Mutating a nanobody against an ArsR-type helix-turn-helix protein

The starting design is a 121-residue nanobody (VHH), modelled against two helices and a loop of an HTH arsR-type domain-containing protein from Peptococcaceae. Every structure and every effect on binding here comes from computational prediction, not from measurement.

Target: MEELADIFKALSNPHRLSIFQELLHREGFRVREGHSCCGRHDGRCCVGELGRVVDLAPSTISHHIKELKNAGLINIDKQGSFLYCTVNWDIWQKVVDFFGQ

Starting binder: QVQLVESGGGLVQAGGSLRLSCAASGYSISDLNMGWFRQAPGKEREGVAAMLLRGGLILYADSVKGRFTISRDKGKNTVYLQMDSLKPEDTATYYCAAIDGSSSYIEFDQWGQGTQVTVSS

The predicted pose of the binder on its target:
């Protein structure tokens, strides 16, 4: 229950909700020859691209990414000079289970 | 191997409706992540709707949310895309796609032949 409350708190911000929705869509509609992001074609989305898509300044996007990571909703992977975000589907499943009970 | 066959495309006036069908064989749709994609000439293929087994998650592109509905009929092993309030911008070839539901990494790799939807103004 406390874990769910932390998740909902992280998603209670319009910017974080938009970021998370973008990641869900990119991962849920991934195809092999999909759109590249910062040199990757596997559907992962780097922090820079997320900032452009949701129209946020670099310092603002970094703050929101940290909040999502701290709640467990996303994972961050460093590849060279880029940070890539992916959805933590196990954590998201807890939200889905809560509403489908 | 799953085989996917789309049907139900056609010509329709703006504001009209169509229902696309994707009949699957070789796999039960209960074991598949299913999706609808579309591609207009000169544009990149885009996701329209997905029905993911993980968490029963249904996703829609923002441009179709509230107008399109993905559903399934397990008895007919068929996934549907109900398209209401159609706009000329919805004109595209629509593809049914699938990936094994046990995959932890969603990357649609099974495709139907596509069905044309044309929305006239």
């Amino acid at each position: 229950m406390e874990e769910l409350a932390d998740i909902f708190k992280a998603l209670s911000n319009p910017h974080r909700l938009s970021i998370f929705q973008e990641l869900l869509h990119r991962e849920g509609f991934r195809v092999r020859e999909g759109h590249s992001c910062c040199g990757r074609h596997d559907g992962r989305c780097c922090v820079g691209e997320l900032g452009r898509v949701v129209d946020l300044a670099p310092s603002t996007i970094s703050h929101h990414i940290k909040e999502l990571k701290n709640a467990g909703l996303i994972n961050i992977d460093k590849q060279g000079s880029f940070l890539y975000c992916t959805v933590n589907w196990d954590i998201w499943q807890k939200v889905v289970d809560f509403f489908g009970q | 191997q799953v085989q996917l066959v789309e049907s139900g495309g056609g010509l329709v006036q703006a504001g009209g409706s169509l229902r696309l069908s994707c009949a699957a064989s070789g796999y039960s749709i209960s074991d598949l992540n299913m999706g609808w994609f579309r591609q207009a000439p000169g544009k990149e293929r885009e996701g329209v709707a997905a029905m993911l087994l993980r968490g029963g998650l249904i996703l829609y592109a923002d441009s179709v949310k509230g107008r399109f509905t993905i559903s399934r009929d397990k008895g007919k092993n068929t996934v549907y895309l109900q398209m209401d309030s159609l706009k000329p911008e919805d004109t595209a070839t629509y593809y049914c796609a699938a990936i094994d539901g046990s995959s932890s990494y969603i990357e649609f790799d099974q495709w139907g032949q596509g069905t044309q939807v044309t929305v006239s103004s």

Numbering runs sequentially along each chain rather than by an antibody scheme, and all mutations are in the binder. Its CDR2 lies against the target's helices: A50 packs on F29, L59 on H25, G28 and F29, and R54 and L57 on W89. Its CDR3 follows the target loop formed by R30, V31 and R32, while framework residues F37 and W111 touch the target's V31. Each variant is made from, and compared with, the best design so far, called the parent sequence.

1. Should F108R be avoided? Yes, predicted binding drops. In the parent sequence, the binder's F108 in CDR3 packs on the target's F29 and shares a backbone hydrogen bond with R30. With arginine there, the model cannot place the binder reliably. A flexible, charged side chain is probably a poor substitute for a ring against this nonpolar surface.

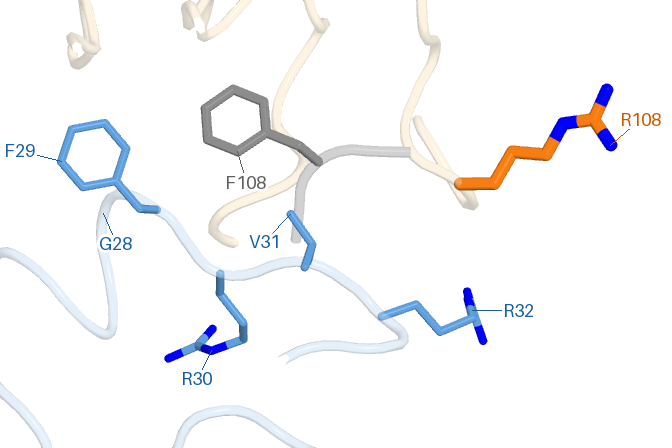
F108R overlaid on the parent's pose near target F29, R30 and V31, with the old side chain gray, the new one orange and target residues blue. Dashes in these pictures mark polar contacts in a single prediction; the text follows the consensus of the predictions, so the two can differ.

2. Does F108E reduce predicted binding to the target? Yes, it reduces it, and again no dependable pose emerges. Glutamate might seem to suit the target's nearby R30 and R32, but the side chain it replaces rests on F29. Since both charges fare worse, the likely problem is the loss of aromatic packing.

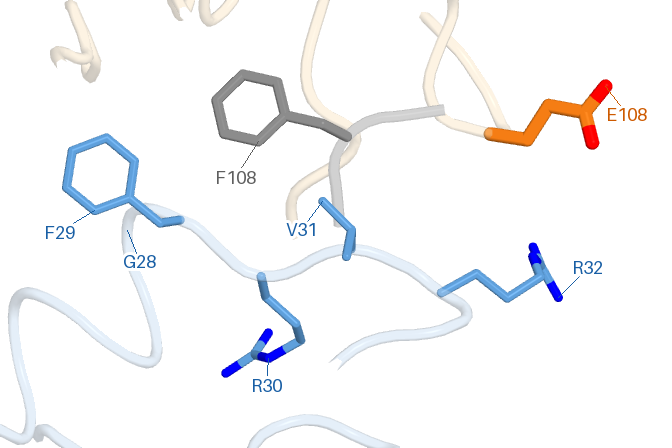
F108E overlaid on the parent's pose, with target F29, R30 and R32.

3. Do L52I, R54S and L59I together reduce the binder's affinity for the target? No, predicted affinity seems steady. In CDR2, I52 packs on the target's W89, which L52 only grazes, and I59 keeps H25 and F29 but loses G28. S54 gives up the arginine's packing on W89 and its salt bridge to target D90. The binder's L53 gains contact with W89, while G55 loses its backbone hydrogen bond to target Q93. Gains and losses may cancel, and the parent sequence stays.

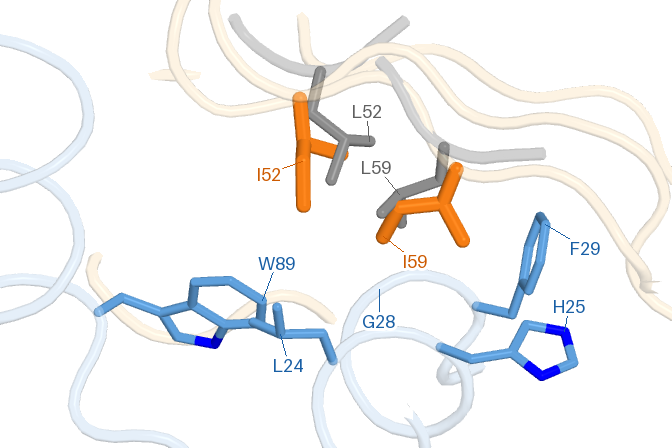
L59I and L52I, with target H25, G28, F29 and W89.

4. Evaluate I106L: better binder, worse binder, or equivalent? A worse binder, by prediction. The binder's I106 in CDR3 hydrogen-bonds to target R30 through its backbone, which leucine could equally do, yet the variant has no convincing placement. The contacts do not explain this result.

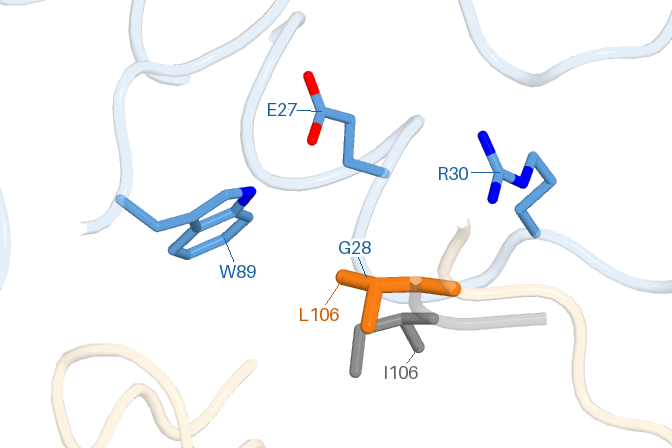
I106L, with target E27, G28, R30 and W89.

5. What happens to binding in the D31S variant? It is predicted to stay about the same. The binder's position 31 lies in CDR1, and neither aspartate nor serine makes lasting contact with the target, so removing the charge probably changes little at the interface. The mutation is not kept.

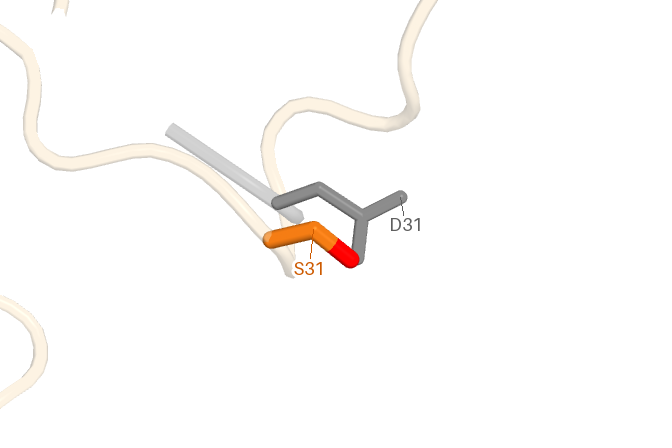
D31S, with no target residue near enough to draw.

6. How do L52E, Y105V and F108Y together affect complex formation? It is predicted to be disfavoured, and the pose becomes uncertain. L52E puts a charge where leucine brushes the target's G28 and W89. Y105V removes a ring that packs on target R30, in a residue that also hydrogen-bonds to the backbone of D42. F108Y adds a hydroxyl to the ring beside target F29. The effects of these mutations cannot be separated.

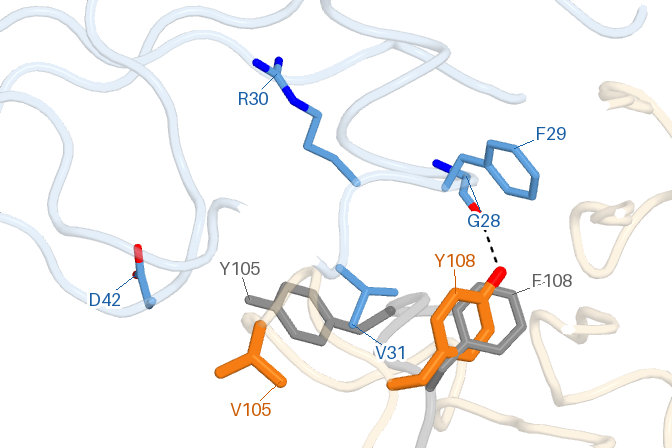
F108Y and Y105V, with target F29, R30, V31 and D42.

7. Should the combination of L52M, L57M and L59I be avoided? Yes, predicted binding drops sharply, leaving no trustworthy pose. These CDR2 leucines face the target's H25, G28, F29 and W89. All the replacements are hydrophobic, so shape may matter as well as polarity. L59I is tolerated in variant 3, which casts some suspicion on the flexible methionines, but neither is tested alone.

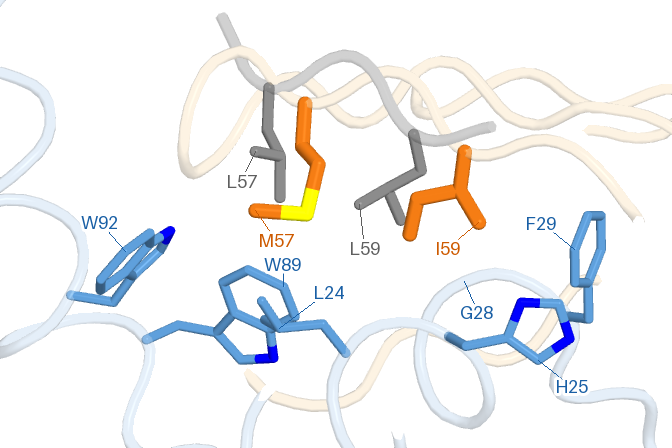
L59I and L57M, with target L24, H25, F29 and W89.

8. Does G56L reduce binding to the target? No, predicted binding holds. The binder's G56 has no regular partner, whereas L56 reaches target V96, and binder L52 and L53 gain packing too. In exchange, binder R54 leaves W89, G55 loses its hydrogen bond to Q93, and Y105 loses its bond to D42. The added hydrophobic contact appears only to offset these losses, and glycine stays.

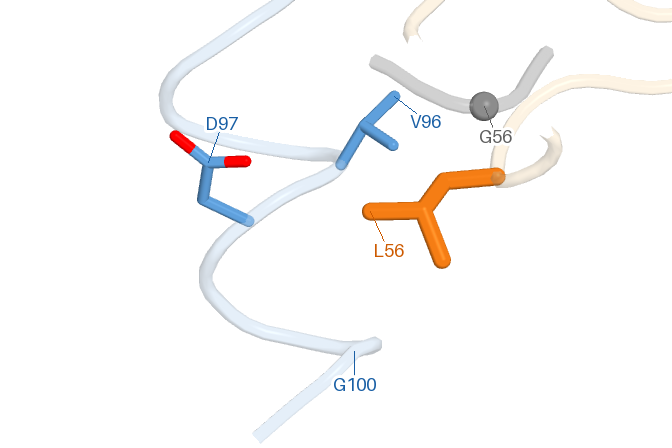
G56L, with target V96, D97 and G100.

9. Do R54T, I106D and F108D together reduce the binder's affinity for the target? Yes, predicted affinity falls steeply, and the model settles on no clear pose. The variant removes the arginine that meets target W89 and D90, and makes two hydrophobic CDR3 residues acidic. F108D resembles the unfavourable F108E and plausibly contributes, though its share is unknown.

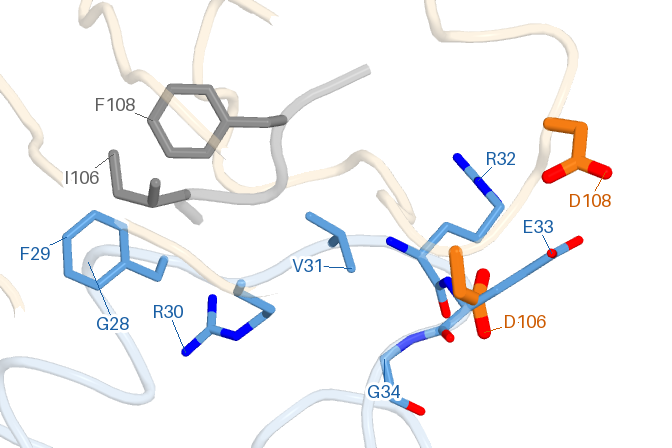
I106D and F108D overlaid on the parent's pose, with target F29, R30, V31 and R32.

10. Evaluate A50S: better binder, worse binder, or equivalent? A better binder, by prediction. Like alanine, the binder's S50 in CDR2 packs on target F29, but it also hydrogen-bonds to the backbone of G28. A small hydroxyl that finds a partner without disturbing the packing is the likely benefit. Nearby, binder L53 gains contact with target W89 and Q93, while R54 leaves W89 and G55 loses its bond to Q93. This variant becomes the parent sequence.

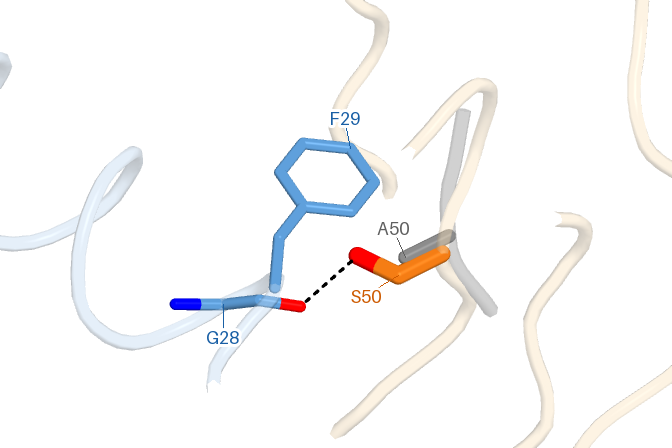
A50S, with target G28 and F29.

11. What happens to binding in the L53P variant? It is predicted to go down. The binder's L53 now lies along a target helix, touching W89, Q93 and V96, whereas proline only skims Q93. Binder L57 gains target L24, but L59 loses G28. Proline probably lacks the reach to cover this surface, and it may also distort CDR2.

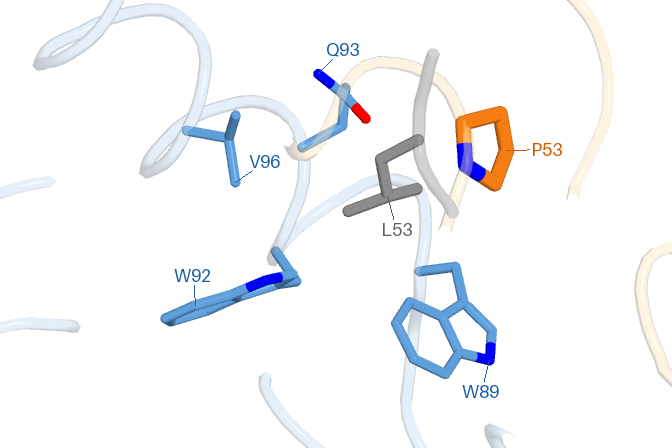
L53P, with target W89, W92, Q93 and V96.

12. How do S50D, L53N and E107K together affect complex formation? It is predicted to be strongly disfavoured, with no reliable binding arrangement. S50D brings a charge up against target G28 and F29, L53N makes the contact with W89 and V96 polar, and E107K puts a positive charge where glutamate packs on V31 and R32. Any of these could be costly.

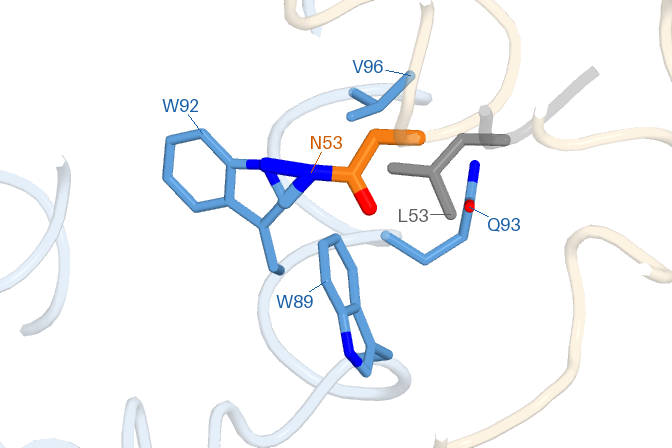
L53N, with target W89, W92, Q93 and V96.

13. Should the combination of Y105R, I106P and F108Y be avoided? No, it boosts predicted binding. The binder's R105 keeps the tyrosine's packing on target R30 and adds T86, a salt bridge to E27 and hydrogen bonds to R30 and D42, despite sitting near the positive R30 and R44. P106 retains the isoleucine's backbone bond to R30 and packing on W89, and may stiffen CDR3. Y108 keeps its backbone bond to R30 but packs on V31 instead of F29. Binder E107 also gains a salt bridge to R30. No single mutation can be credited, and all three enter the parent sequence.

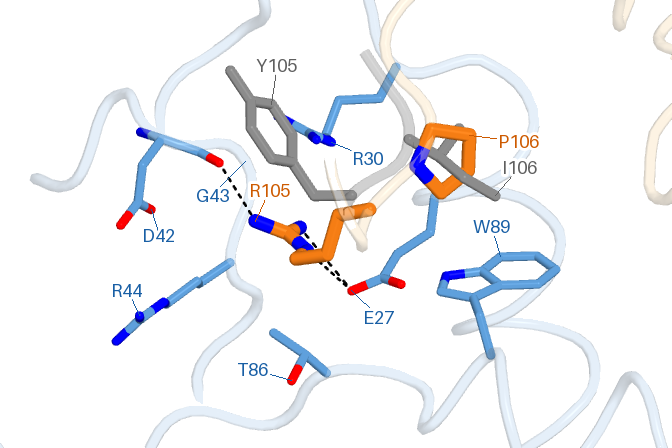
Y105R and I106P, with target E27, R30, D42, R44 and W89.

14. Does R105D reduce binding to the target? No, predicted binding holds. Aspartate gives up the arginine's packing, hydrogen bonds and salt bridge to target E27, but forms salt bridges with R30 and R44, where arginine meets like charges. This part of the target offers both signs of charge, which may be why either residue is accepted. R105 stays.

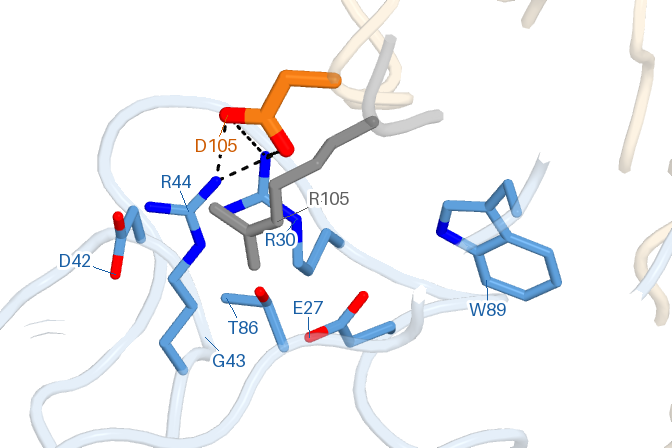
R105D, with target E27, R30, D42 and R44.

15. Does L57D reduce the binder's affinity for the target? Yes, predicted affinity falls a long way, and the binder can no longer be positioned with confidence. Its L57 in CDR2 packs on the target's W89. A short, charged aspartate probably loses that hydrophobic contact and is costly to shield from water beside the ring.

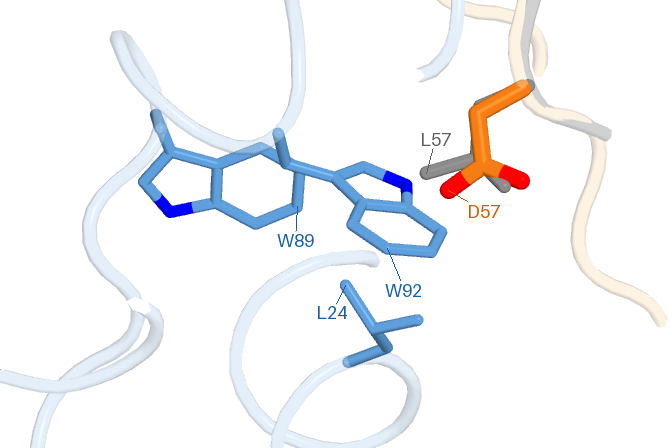
L57D overlaid on the parent's pose, with target L24, W89 and W92.

16. Evaluate S104Y, R105Y and P106I together: better binder, worse binder, or equivalent? A worse binder, by prediction. The binder's Y104 packs on target D90, where serine only brushes W89. Y105 still touches R30 and D42 but lacks the salt bridge to E27, and I106 makes the same contacts as proline. In CDR2, L59 gains target L24, but L52 and L59 lose G28 and L53 loses V96. This looser fit may contribute, though the mutation responsible is unclear.

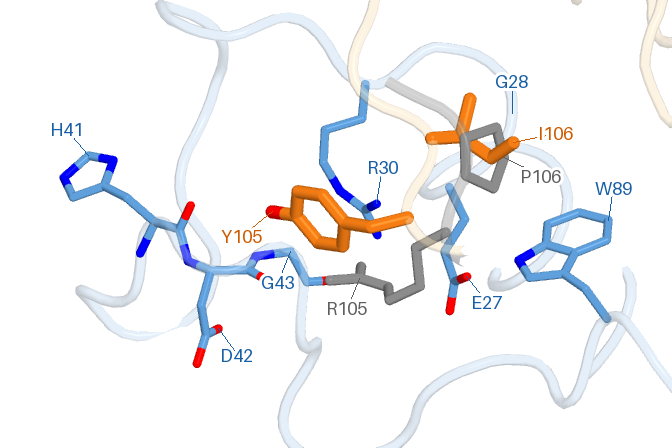
R105Y and P106I, with target E27, R30, D42 and W89.

17. What happens to binding in the G55W variant? It is predicted to go up. The binder's G55 has no lasting contact in the parent sequence, whereas W55 packs on target W89 and W92 and makes a backbone hydrogen bond to W92. Binder R54 gains a backbone bond to Q93 and L57 reaches L24, while L52 and L53 leave W89 and L53 also leaves V96. The broad indole ring likely covers the target's tryptophans better than those leucines do. G55W joins the parent sequence.

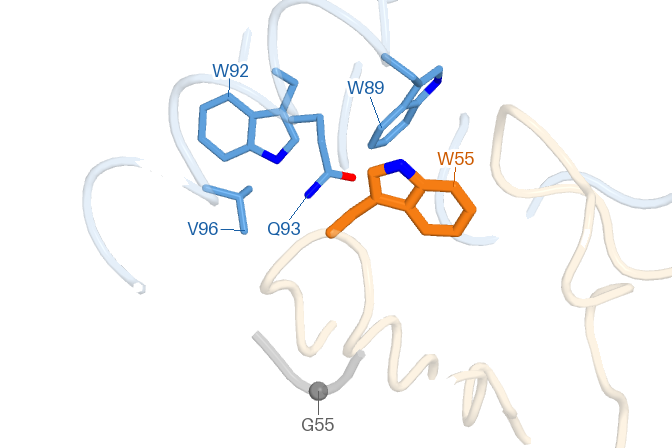
G55W, with the old binder overlaid on the new pose, beside target W89, W92, Q93 and V96.

18. How do P106R, E107D and Y108W together affect complex formation? It is predicted to be strongly disfavoured. The binder's R106 still packs on target W89. The shorter D107 keeps a salt bridge to R30 but loses the one to R32, along with the glutamate's packing. W108 retains F29 and V31 and gains a hydrogen bond to the backbone of G28, but loses the backbone bond to R32. Binder R105 leaves W89 and nears the like-charged R32, while L52 and L59 lose G28. A weakened hold on R32 is a plausible cause, but no mutation is isolated.

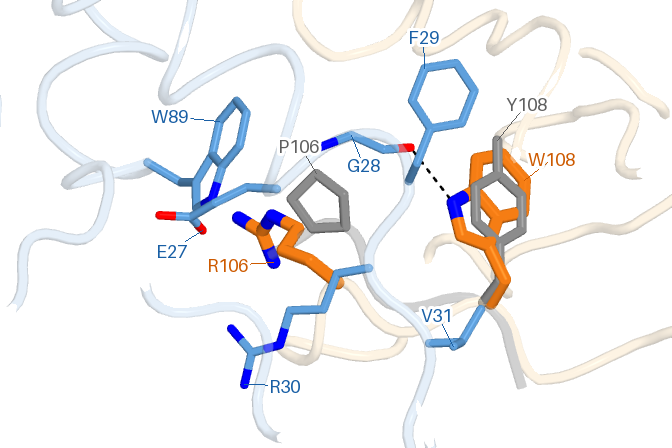
Y108W and P106R, with target G28, F29, R30, V31 and W89.

The best design overall is variant 17, carrying A50S, G55W, Y105R, I106P and F108Y. Its predicted binding is far better than that of the starting design, although confidence in the modelled interface is only moderate.

Final binder: QVQLVESGGGLVQAGGSLRLSCAASGYSISDLNMGWFRQAPGKEREGVASMLLRWGLILYADSVKGRFTISRDKGKNTVYLQMDSLKPEDTATYYCAAIDGSSSRPEYDQWGQGTQVTVSS

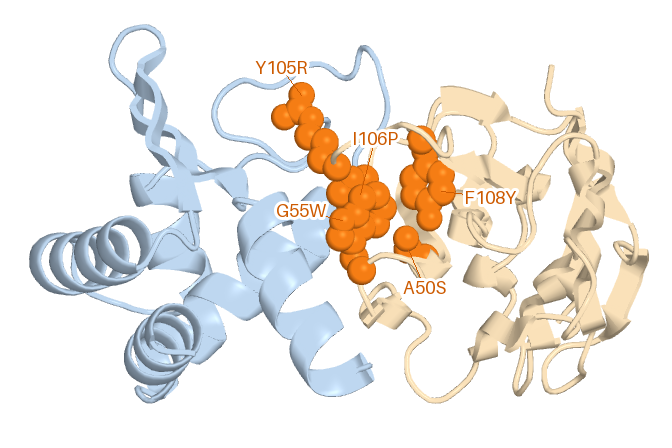
The whole final complex, with the target pale blue, the binder pale orange and side chains that differ from the start as orange spheres.

Against the target's helices, the predictions favour hydrophobic coverage from CDR2: a large aromatic at binder position 55 for W89 and W92, leucine at 57 for L24 and W89, and an aliphatic residue at 59 for H25 and F29. Position 50 suits a small serine that can hydrogen-bond to the backbone of target G28.

Along the target's loop, they favour phenylalanine or tyrosine at binder position 108, packing on F29 and V31 alongside framework F37 and W111, with its backbone bonded to R30. The best design pairs E107 with target R30 and R32, and D109 with R32. Binder position 105 accepts arginine or aspartate, and proline at 106, resting on target W89, is supported only as part of a combination.

The predictions argue against charged residues at binder position 108, aspartate at 57, proline at 53 and leucine at 106. Shortening or reversing the charge of E107 also looks risky, though both changes come only with other mutations. Overall, the modelled target favours close nonpolar packing on F29, V31 and its tryptophans, with acidic partners for the arginines of its loop.